The target is a TlpA family protein disulfide reductase from Pedobacter, possibly a single domain of it.

Target sequence: MKKITIICVMALLCLKKLKAGRPKLKAYLLTTILLCILNEQMIAQTIKPLKIGDRLPETFWIAKRIIVEGEQAQESSFQQYKGKAMLLDFWATWCGACLNDFPKMNQLQTKLTKQLKVLLININAKDSPNALLQMIKKQEAPFDLAMVANDLPTNNMFPVSSIPHYIWVGSDGRIKAITGADAVTINQLKRLIAGLELNLKSKVN

Starting nanobody (numbered sequentially, without an antibody scheme): EVQLVESGGGLVQAGGSLRLSCVASGIIIEDHMIAWYRQPPGNERDWVATIDGSEIAYADSVKGRFTVSRDNAKNTLYLQMNSLEPEDTATYYCWDIDSEIWGQGTLVTVSS

Here is the predicted structure of the unmutated complex.
């Protein structure tokens, strides 16, 4: 995106300085600008927010992230979670409501360890891996939950306008629900794990 | 005490059929959310199918080939497995989701 935009700007600047009488050069520059515009349109058309019913793409599973868990921050992917039901918990360090839900999320992960993976998807680029580790050391974040620092691959797939925000993923890799925190209960997570329909209101906005 | 006992596993050739049973005691199986899982050799347990009352759900990999049914008088859940493939080779478990009790499993081997 930024490299293509820079090329388009440079081509526009060249056109503004180009004197009359150079039609082949103008045509080349105009063709370059058109290709830049078309390429940006194609990139925008290929970036689609995921919605309920969609299967998570392979890029979600293979993309590298910095995962903070326990006393370590490590680069890894989500391939190890394929086949599990998942709860994606979108949060940031400035979100008090998100932090207040951490003990509940830890209890749910502990009870359903073999069938469920809770992932705390951080949306704030300023929340560095070291900042998350310090939260664990201060007991402000749970030791046993996986926190994903600045998860750009995931955040690009889901247009989150407000947090707390929860995305429910079945063991088949399909998005089953998008909710706030109040919907997250042990009984509904058991239904998610079981592949049964979730009788949940979708989060608006 | 809740117990689930699976049976009906065995060796079958590809394209064949088997019927698994899960006999429950300590619960009324009709009142519980019960699932079939399978564990392929060297892998994690994968969800296969679930029944809760009249609601039945299947994993995409078995849909159309496997059928869950229940005999309430015998307190027994069945898994009819048709058109078996070598990829269906696994130990099959029933799981009472509500009480969180697993059966001990029954081995299904599908040879090519």

All structures here are computed, and every change in binding is a model's judgment of the interface, with nothing measured at the bench.

## Candidate 1: positions 50 and 97

With T50->V in CDR2 and I97->Y in CDR3, the nanobody scores far below the starting design, which is the first running best. Binder T50 hydrogen bonds to the backbone of target A194 and rests against A194 and L196, while binder I97 lies against target K190 and A194. The candidate cannot be placed reliably, so its contacts are unknown. Valine keeps threonine's shape but lacks its hydroxyl, and tyrosine is much bulkier than isoleucine; either change could be responsible.

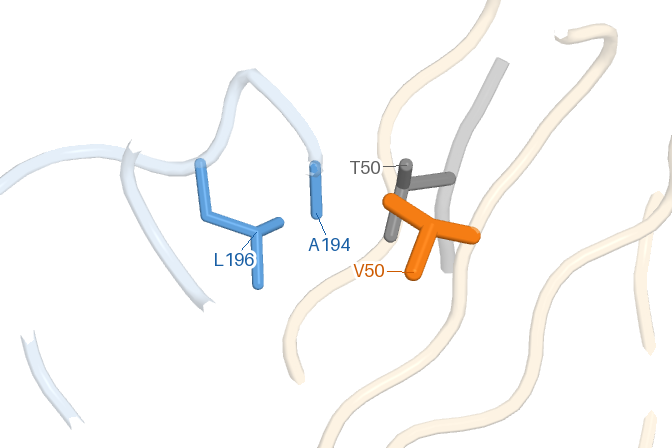
T50->V beside target A194 and L196, with the old side chain in gray, the new one in orange and target residues in blue. Only one of the repeated predictions is pictured each time, with dashes for its possible hydrogen bonds; some don't hold up in repeat predictions, and the text doesn't count them.

## Candidate 2: positions 33 and 100

M33->I in CDR1 and E100->N in CDR3 give a design predicted to bind more weakly than the running best. Binder M33 spans target R191, A194 and L196, whereas the shorter, branched isoleucine reaches only L196. Binder E100 forms a salt bridge with target K190, but neutral asparagine merely brushes K111. Both losses plausibly matter, and their shares cannot be separated.

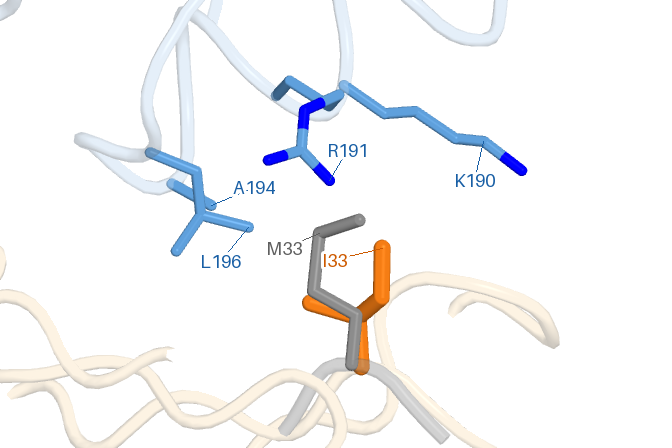
M33->I with target K190, R191, A194 and L196.

## Candidate 3: positions 55 and 97

When E55->P in CDR2 is paired with I97->F, the modelled interface deteriorates sharply. Binder E55 makes a salt bridge with target R191, touches L196 and hydrogen bonds to the backbone of E197. Proline has no charge to offer and constrains the loop, while phenylalanine brings a rigid ring to the place where I97 meets target K190 and A194. No dependable binding arrangement emerges to show which matters more.

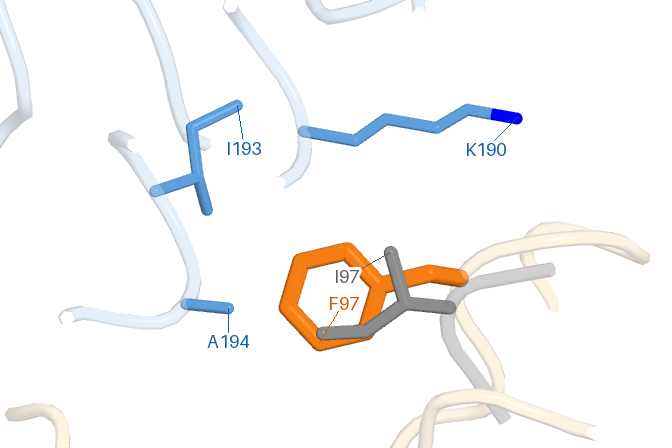
I97->F with target K190, I193 and A194.

## Candidate 4: positions 33 and 55

The combination of M33->V and E55->Q ranks far worse than the running best, and the model finds no convincing way to dock it. Valine is probably too short to cover target R191, A194 and L196 as methionine does. Glutamine keeps glutamate's length but cannot form its salt bridge with R191. The two mutations may therefore loosen the hold on the same arginine.

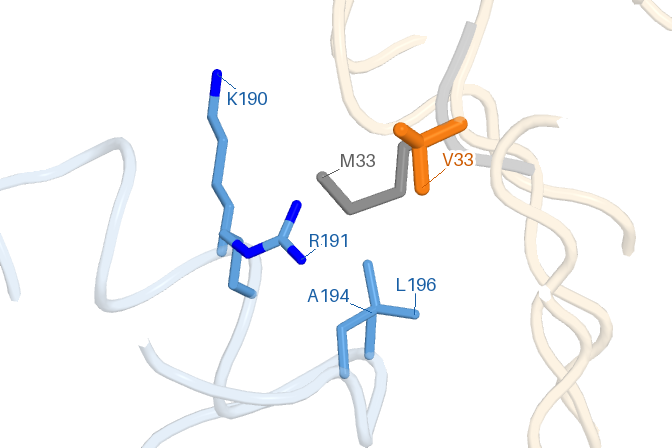
M33->V with target K190, R191, A194 and L196.

## Candidate 5: positions 55 and 100

E55->L together with E100->Y is predicted to bind much more weakly. The two binder glutamates pair with neighboring positive residues on a target helix, E55 with R191 and E100 with K190. Leucine and tyrosine can form neither salt bridge, which is a likely explanation, although the complex is too uncertain to inspect. The starting design is still the running best.

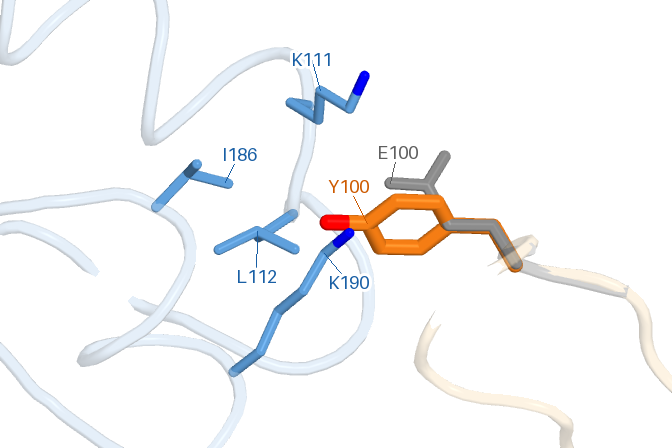
E100->Y laid onto the earlier design's pose, with target K111, L112, I186 and K190.

## Candidate 6: position 98

The single CDR3 mutation D98->E scores below the running best. Binder D98 only grazes target K190, and glutamate does the same, carrying the same charge on a longer side chain. The contacts do not explain the drop.

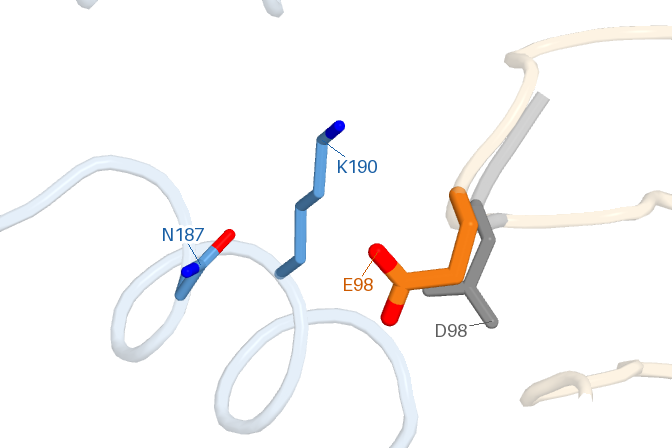
D98->E near target N187 and K190.

## Candidate 7: position 52

With D52->Y in CDR2, the modelled interface improves. Binder D52 forms a salt bridge with target R191 and touches L196; tyrosine gives up the salt bridge and keeps the leucine contact. Nearby, binder M33 gains a contact with target K190, while binder E55 loses both its contact with L196 and its hydrogen bond to the E197 backbone.

An aromatic ring is probably a better neighbor for the nonpolar L196 than a carboxylate is. Since E55 still pairs with R191, a second acid there may be dispensable. D52->Y is carried forward in the new running best.

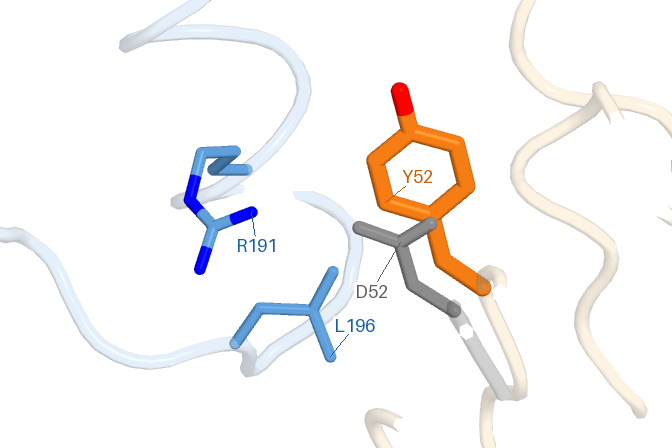
D52->Y with target R191 and L196.

## Candidate 8: positions 50 and 57

Adding T50->I and A57->Q, both in CDR2, leaves the design far below the running best, with no reliable placement on the target. Isoleucine is larger than T50 and cannot make its hydrogen bond to the backbone of target A194. Binder A57 sits just within reach of target A194, G195 and L196, where glutamine might be crowded. The effects of the two mutations cannot be told apart.

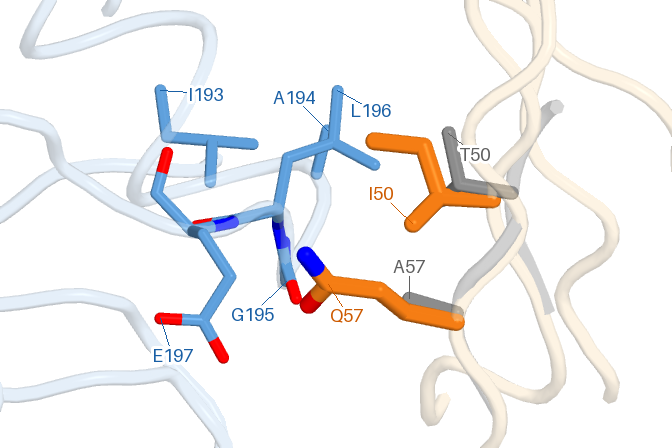
T50->I and A57->Q laid onto the earlier design's pose, with target I193, A194, G195, L196 and E197.

## Candidate 9: positions 95 and 98

The CDR3 pair W95->T and D98->W ranks worse than the running best. Binder W95 lies against target Q115 and I193, and the much smaller threonine makes no lasting contact. At position 98, the passing contact with target K190 becomes a hydrogen bond through the binder's backbone, and binder M33 picks up target A194. These gains apparently fail to make up for the broad ring lost at 95, though the new tryptophan could carry a cost of its own.

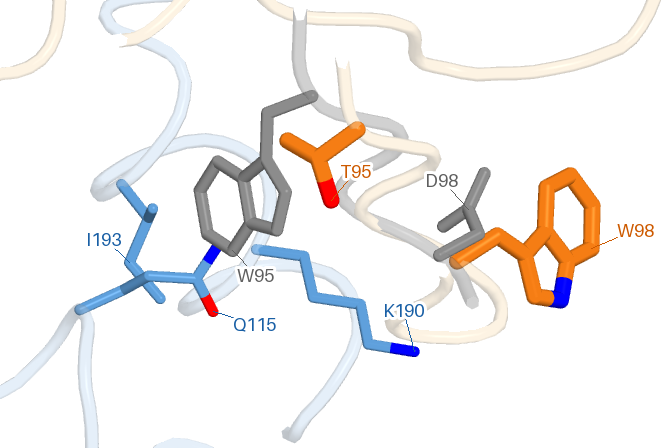
W95->T and D98->W with target Q115, K190 and I193.

## Candidate 10: position 100

E100->D scores about level with the running best. In that design, binder E100 only skims target K111 and L112, and the shorter aspartate has no consistent contact at all. The charge is preserved and little contact is lost, which may be why the mutation makes so little difference. Glutamate stays.

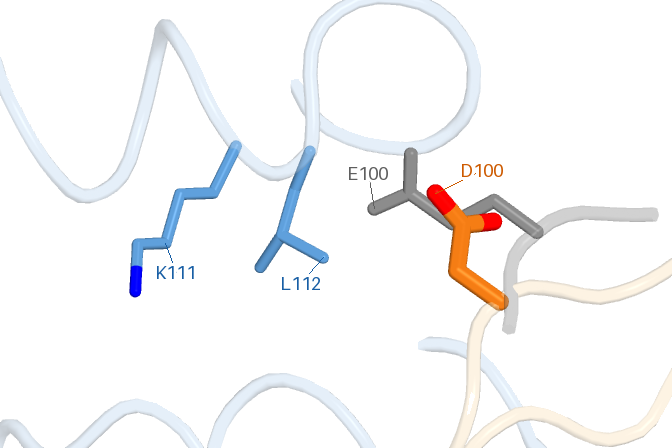
E100->D near target K111 and L112.

## Candidate 11: position 50

On its own, T50->W is predicted to bind far more weakly. Binder T50 fits against target A194 and L196, close enough to hydrogen bond to the A194 backbone. Tryptophan removes the hydroxyl and likely needs more room than this spot offers. The model can no longer settle on a complex, and this time position 50 alone accounts for it.

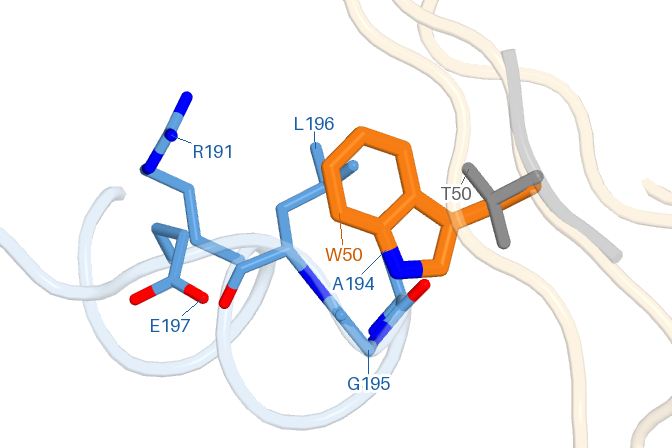
T50->W laid onto the earlier design's pose, with target R191, A194, G195, L196 and E197.

## Candidate 12: position 98

After D98->N, the modelled interface is essentially unchanged. Asparagine, like aspartate, makes only glancing contact with target K190. Removing the charge at nearly constant size has no clear cost, suggesting that binder D98 gains little from the nearby lysine. The mutation is not carried forward.

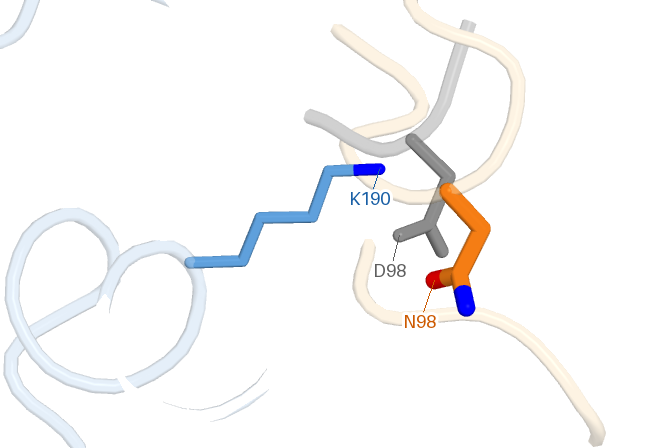
D98->N near target K190.

## Candidate 13: position 50

T50->L ranks far worse than the running best and yields no trustworthy docked structure. Leucine might seem a natural partner for the nonpolar target residues A194 and L196, but it is larger than threonine and cannot hydrogen bond to the A194 backbone. Together with the tryptophan result, this suggests that extra hydrophobic surface cannot replace a small side chain with a well-placed hydroxyl.

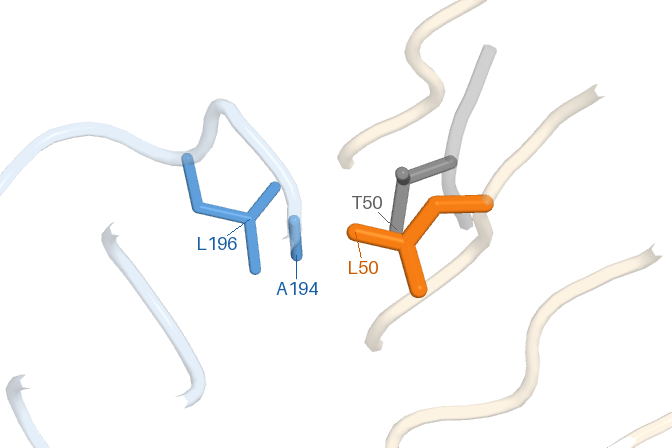
T50->L with target A194 and L196.

## Candidate 14: positions 50 and 57

The modelled interface deteriorates greatly with T50->K and A57->T. Lysine can donate hydrogen bonds, but its long, charged side chain seems a poor match for the space binder T50 fills against target A194 and L196. Threonine at 57 adds a branch where alanine lightly meets target A194, G195 and L196. The position 50 mutation is the likelier cause given earlier candidates, but the placement is too uncertain to confirm this.

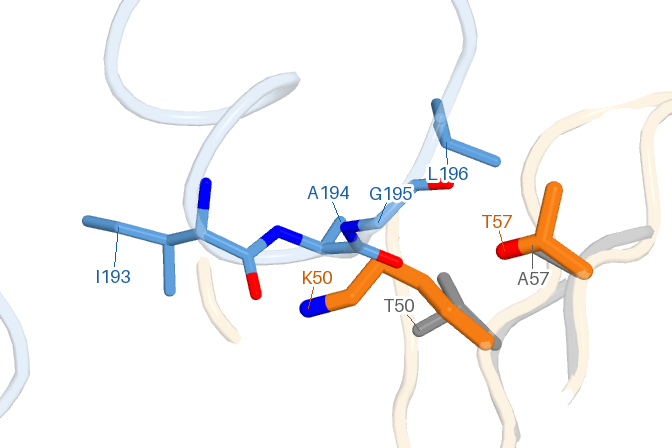
T50->K and A57->T laid onto the earlier design's pose, with target I193, A194, G195 and L196.

## Candidate 15: position 97

With I97->Q alone, the nanobody is predicted to bind more weakly than the running best. Binder I97 touches both target K190 and A194. Glutamine stays against K190 and adds a hydrogen bond to its backbone, but loses A194. Nonpolar contact with that alanine appears to be worth more than the new polar bond.

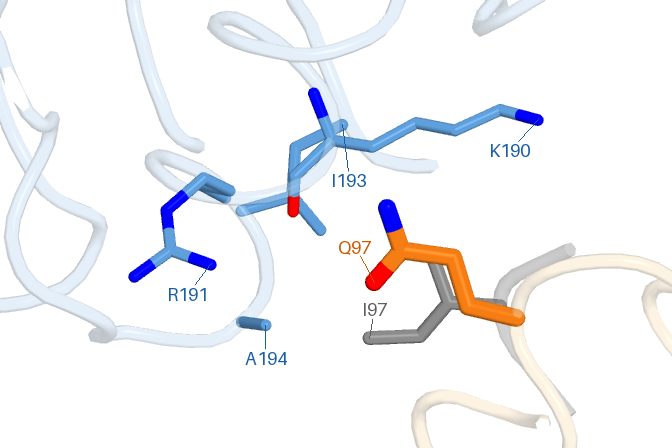
I97->Q with target K190, R191, I193 and A194.

## Candidate 16: positions 50 and 57

T50->L combined with A57->T scores far below the running best, and its position on the target is unresolved. The leucine again removes the hydrogen bond from binder T50 to the backbone of target A194, and it causes a large drop even alone. Threonine at binder position 57, next to target G195, does not rescue it, and its own effect remains unknown.

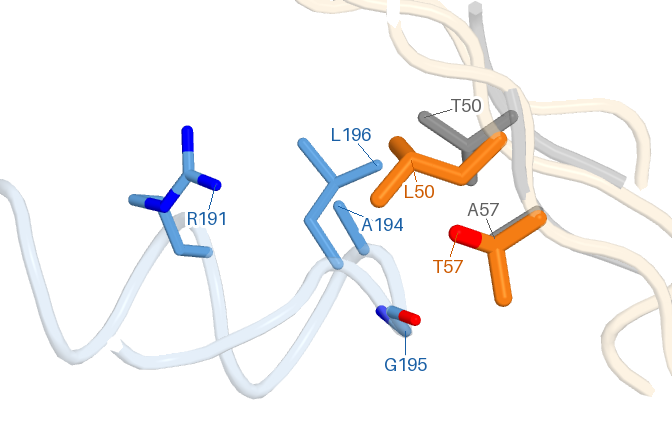
T50->L and A57->T laid onto the earlier design's pose, with target R191, A194, G195 and L196.

## Candidate 17: positions 97 and 98

The CDR3 mutations I97->M and D98->T produce a design predicted to bind more tightly than the running best. Binder M97 keeps isoleucine's contacts with target K190 and A194, extends to I193, and hydrogen bonds to K190 through its own backbone. T98, like the aspartate before it, hardly reaches K190. Elsewhere, binder M33 gains target A194 and binder A57 settles against target G195, while binder W95 loses I193.

A flexible, nonpolar methionine plausibly follows this helix surface better than a branched isoleucine. The contacts point to position 97, but neither mutation is tested alone, so the credit belongs to the pair. Both are carried forward.

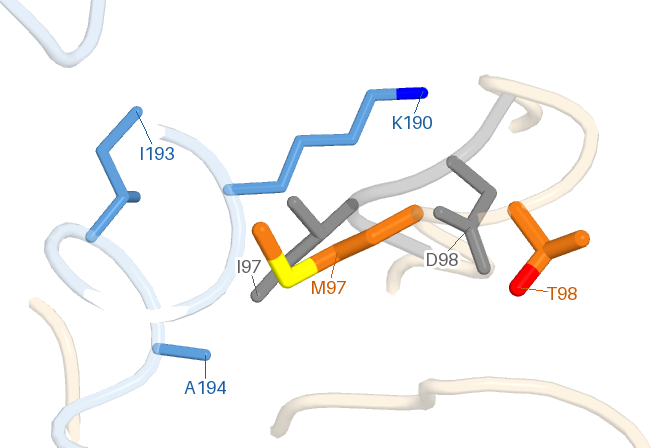
I97->M and D98->T with target K190, I193 and A194.

## The final design

The best design overall is candidate 17, carrying D52->Y, I97->M and D98->T. It ranks far better than the starting nanobody, and its predicted interface is moderately confident.

Final sequence: EVQLVESGGGLVQAGGSLRLSCVASGIIIEDHMIAWYRQPPGNERDWVATIYGSEIAYADSVKGRFTVSRDNAKNTLYLQMNSLEPEDTATYYCWDMTSEIWGQGTLVTVSS

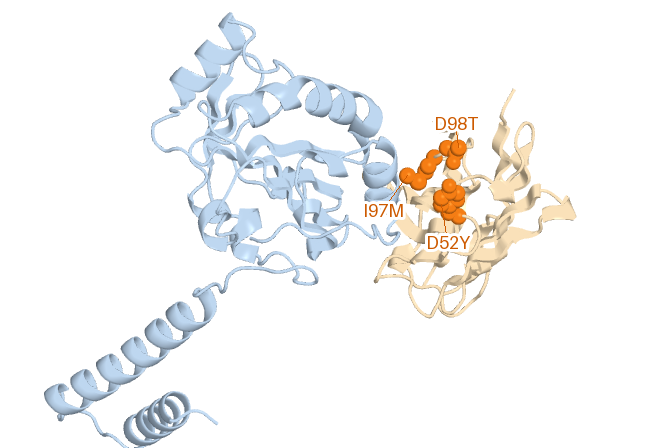
The whole final complex, with the target in pale blue, the binder in pale orange and the side chains that differ from the start as orange spheres.

## What this target wants from a binder

The predictions favor close coverage of the target helix bearing K190, R191, I193 and A194, and of the adjoining loop at G195 and L196. Binder T50 has the strongest support: it hydrogen bonds to the A194 backbone, and every candidate that replaces it ranks far worse. Around it, the favored side chains are flexible methionines at 33 and 97 against the helix, and tyrosine at 52 against target L196. Binder W47 and A57 meet target G195, while Y37 and W95 lie against target Q115.

Acids suit the target's positive residues. In the final model, binder E55 pairs with target R191, E100 with K111 and K190, and D60 with R55, though D60 also sits near the like-charged target D172. Not every charge is needed: the salt bridge from binder position 52 is expendable, and position 98 tolerates neutral asparagine.

The clearest things to avoid are bulkier residues without threonine's hydroxyl at 50, glutamine at 97 and glutamate at 98. Shorter side chains at 33 or 95, aromatic rings at 97, larger residues at 57 and loss of the acid at 55 or 100 also look unfavorable, but each appears only alongside another mutation, so those cautions are less certain.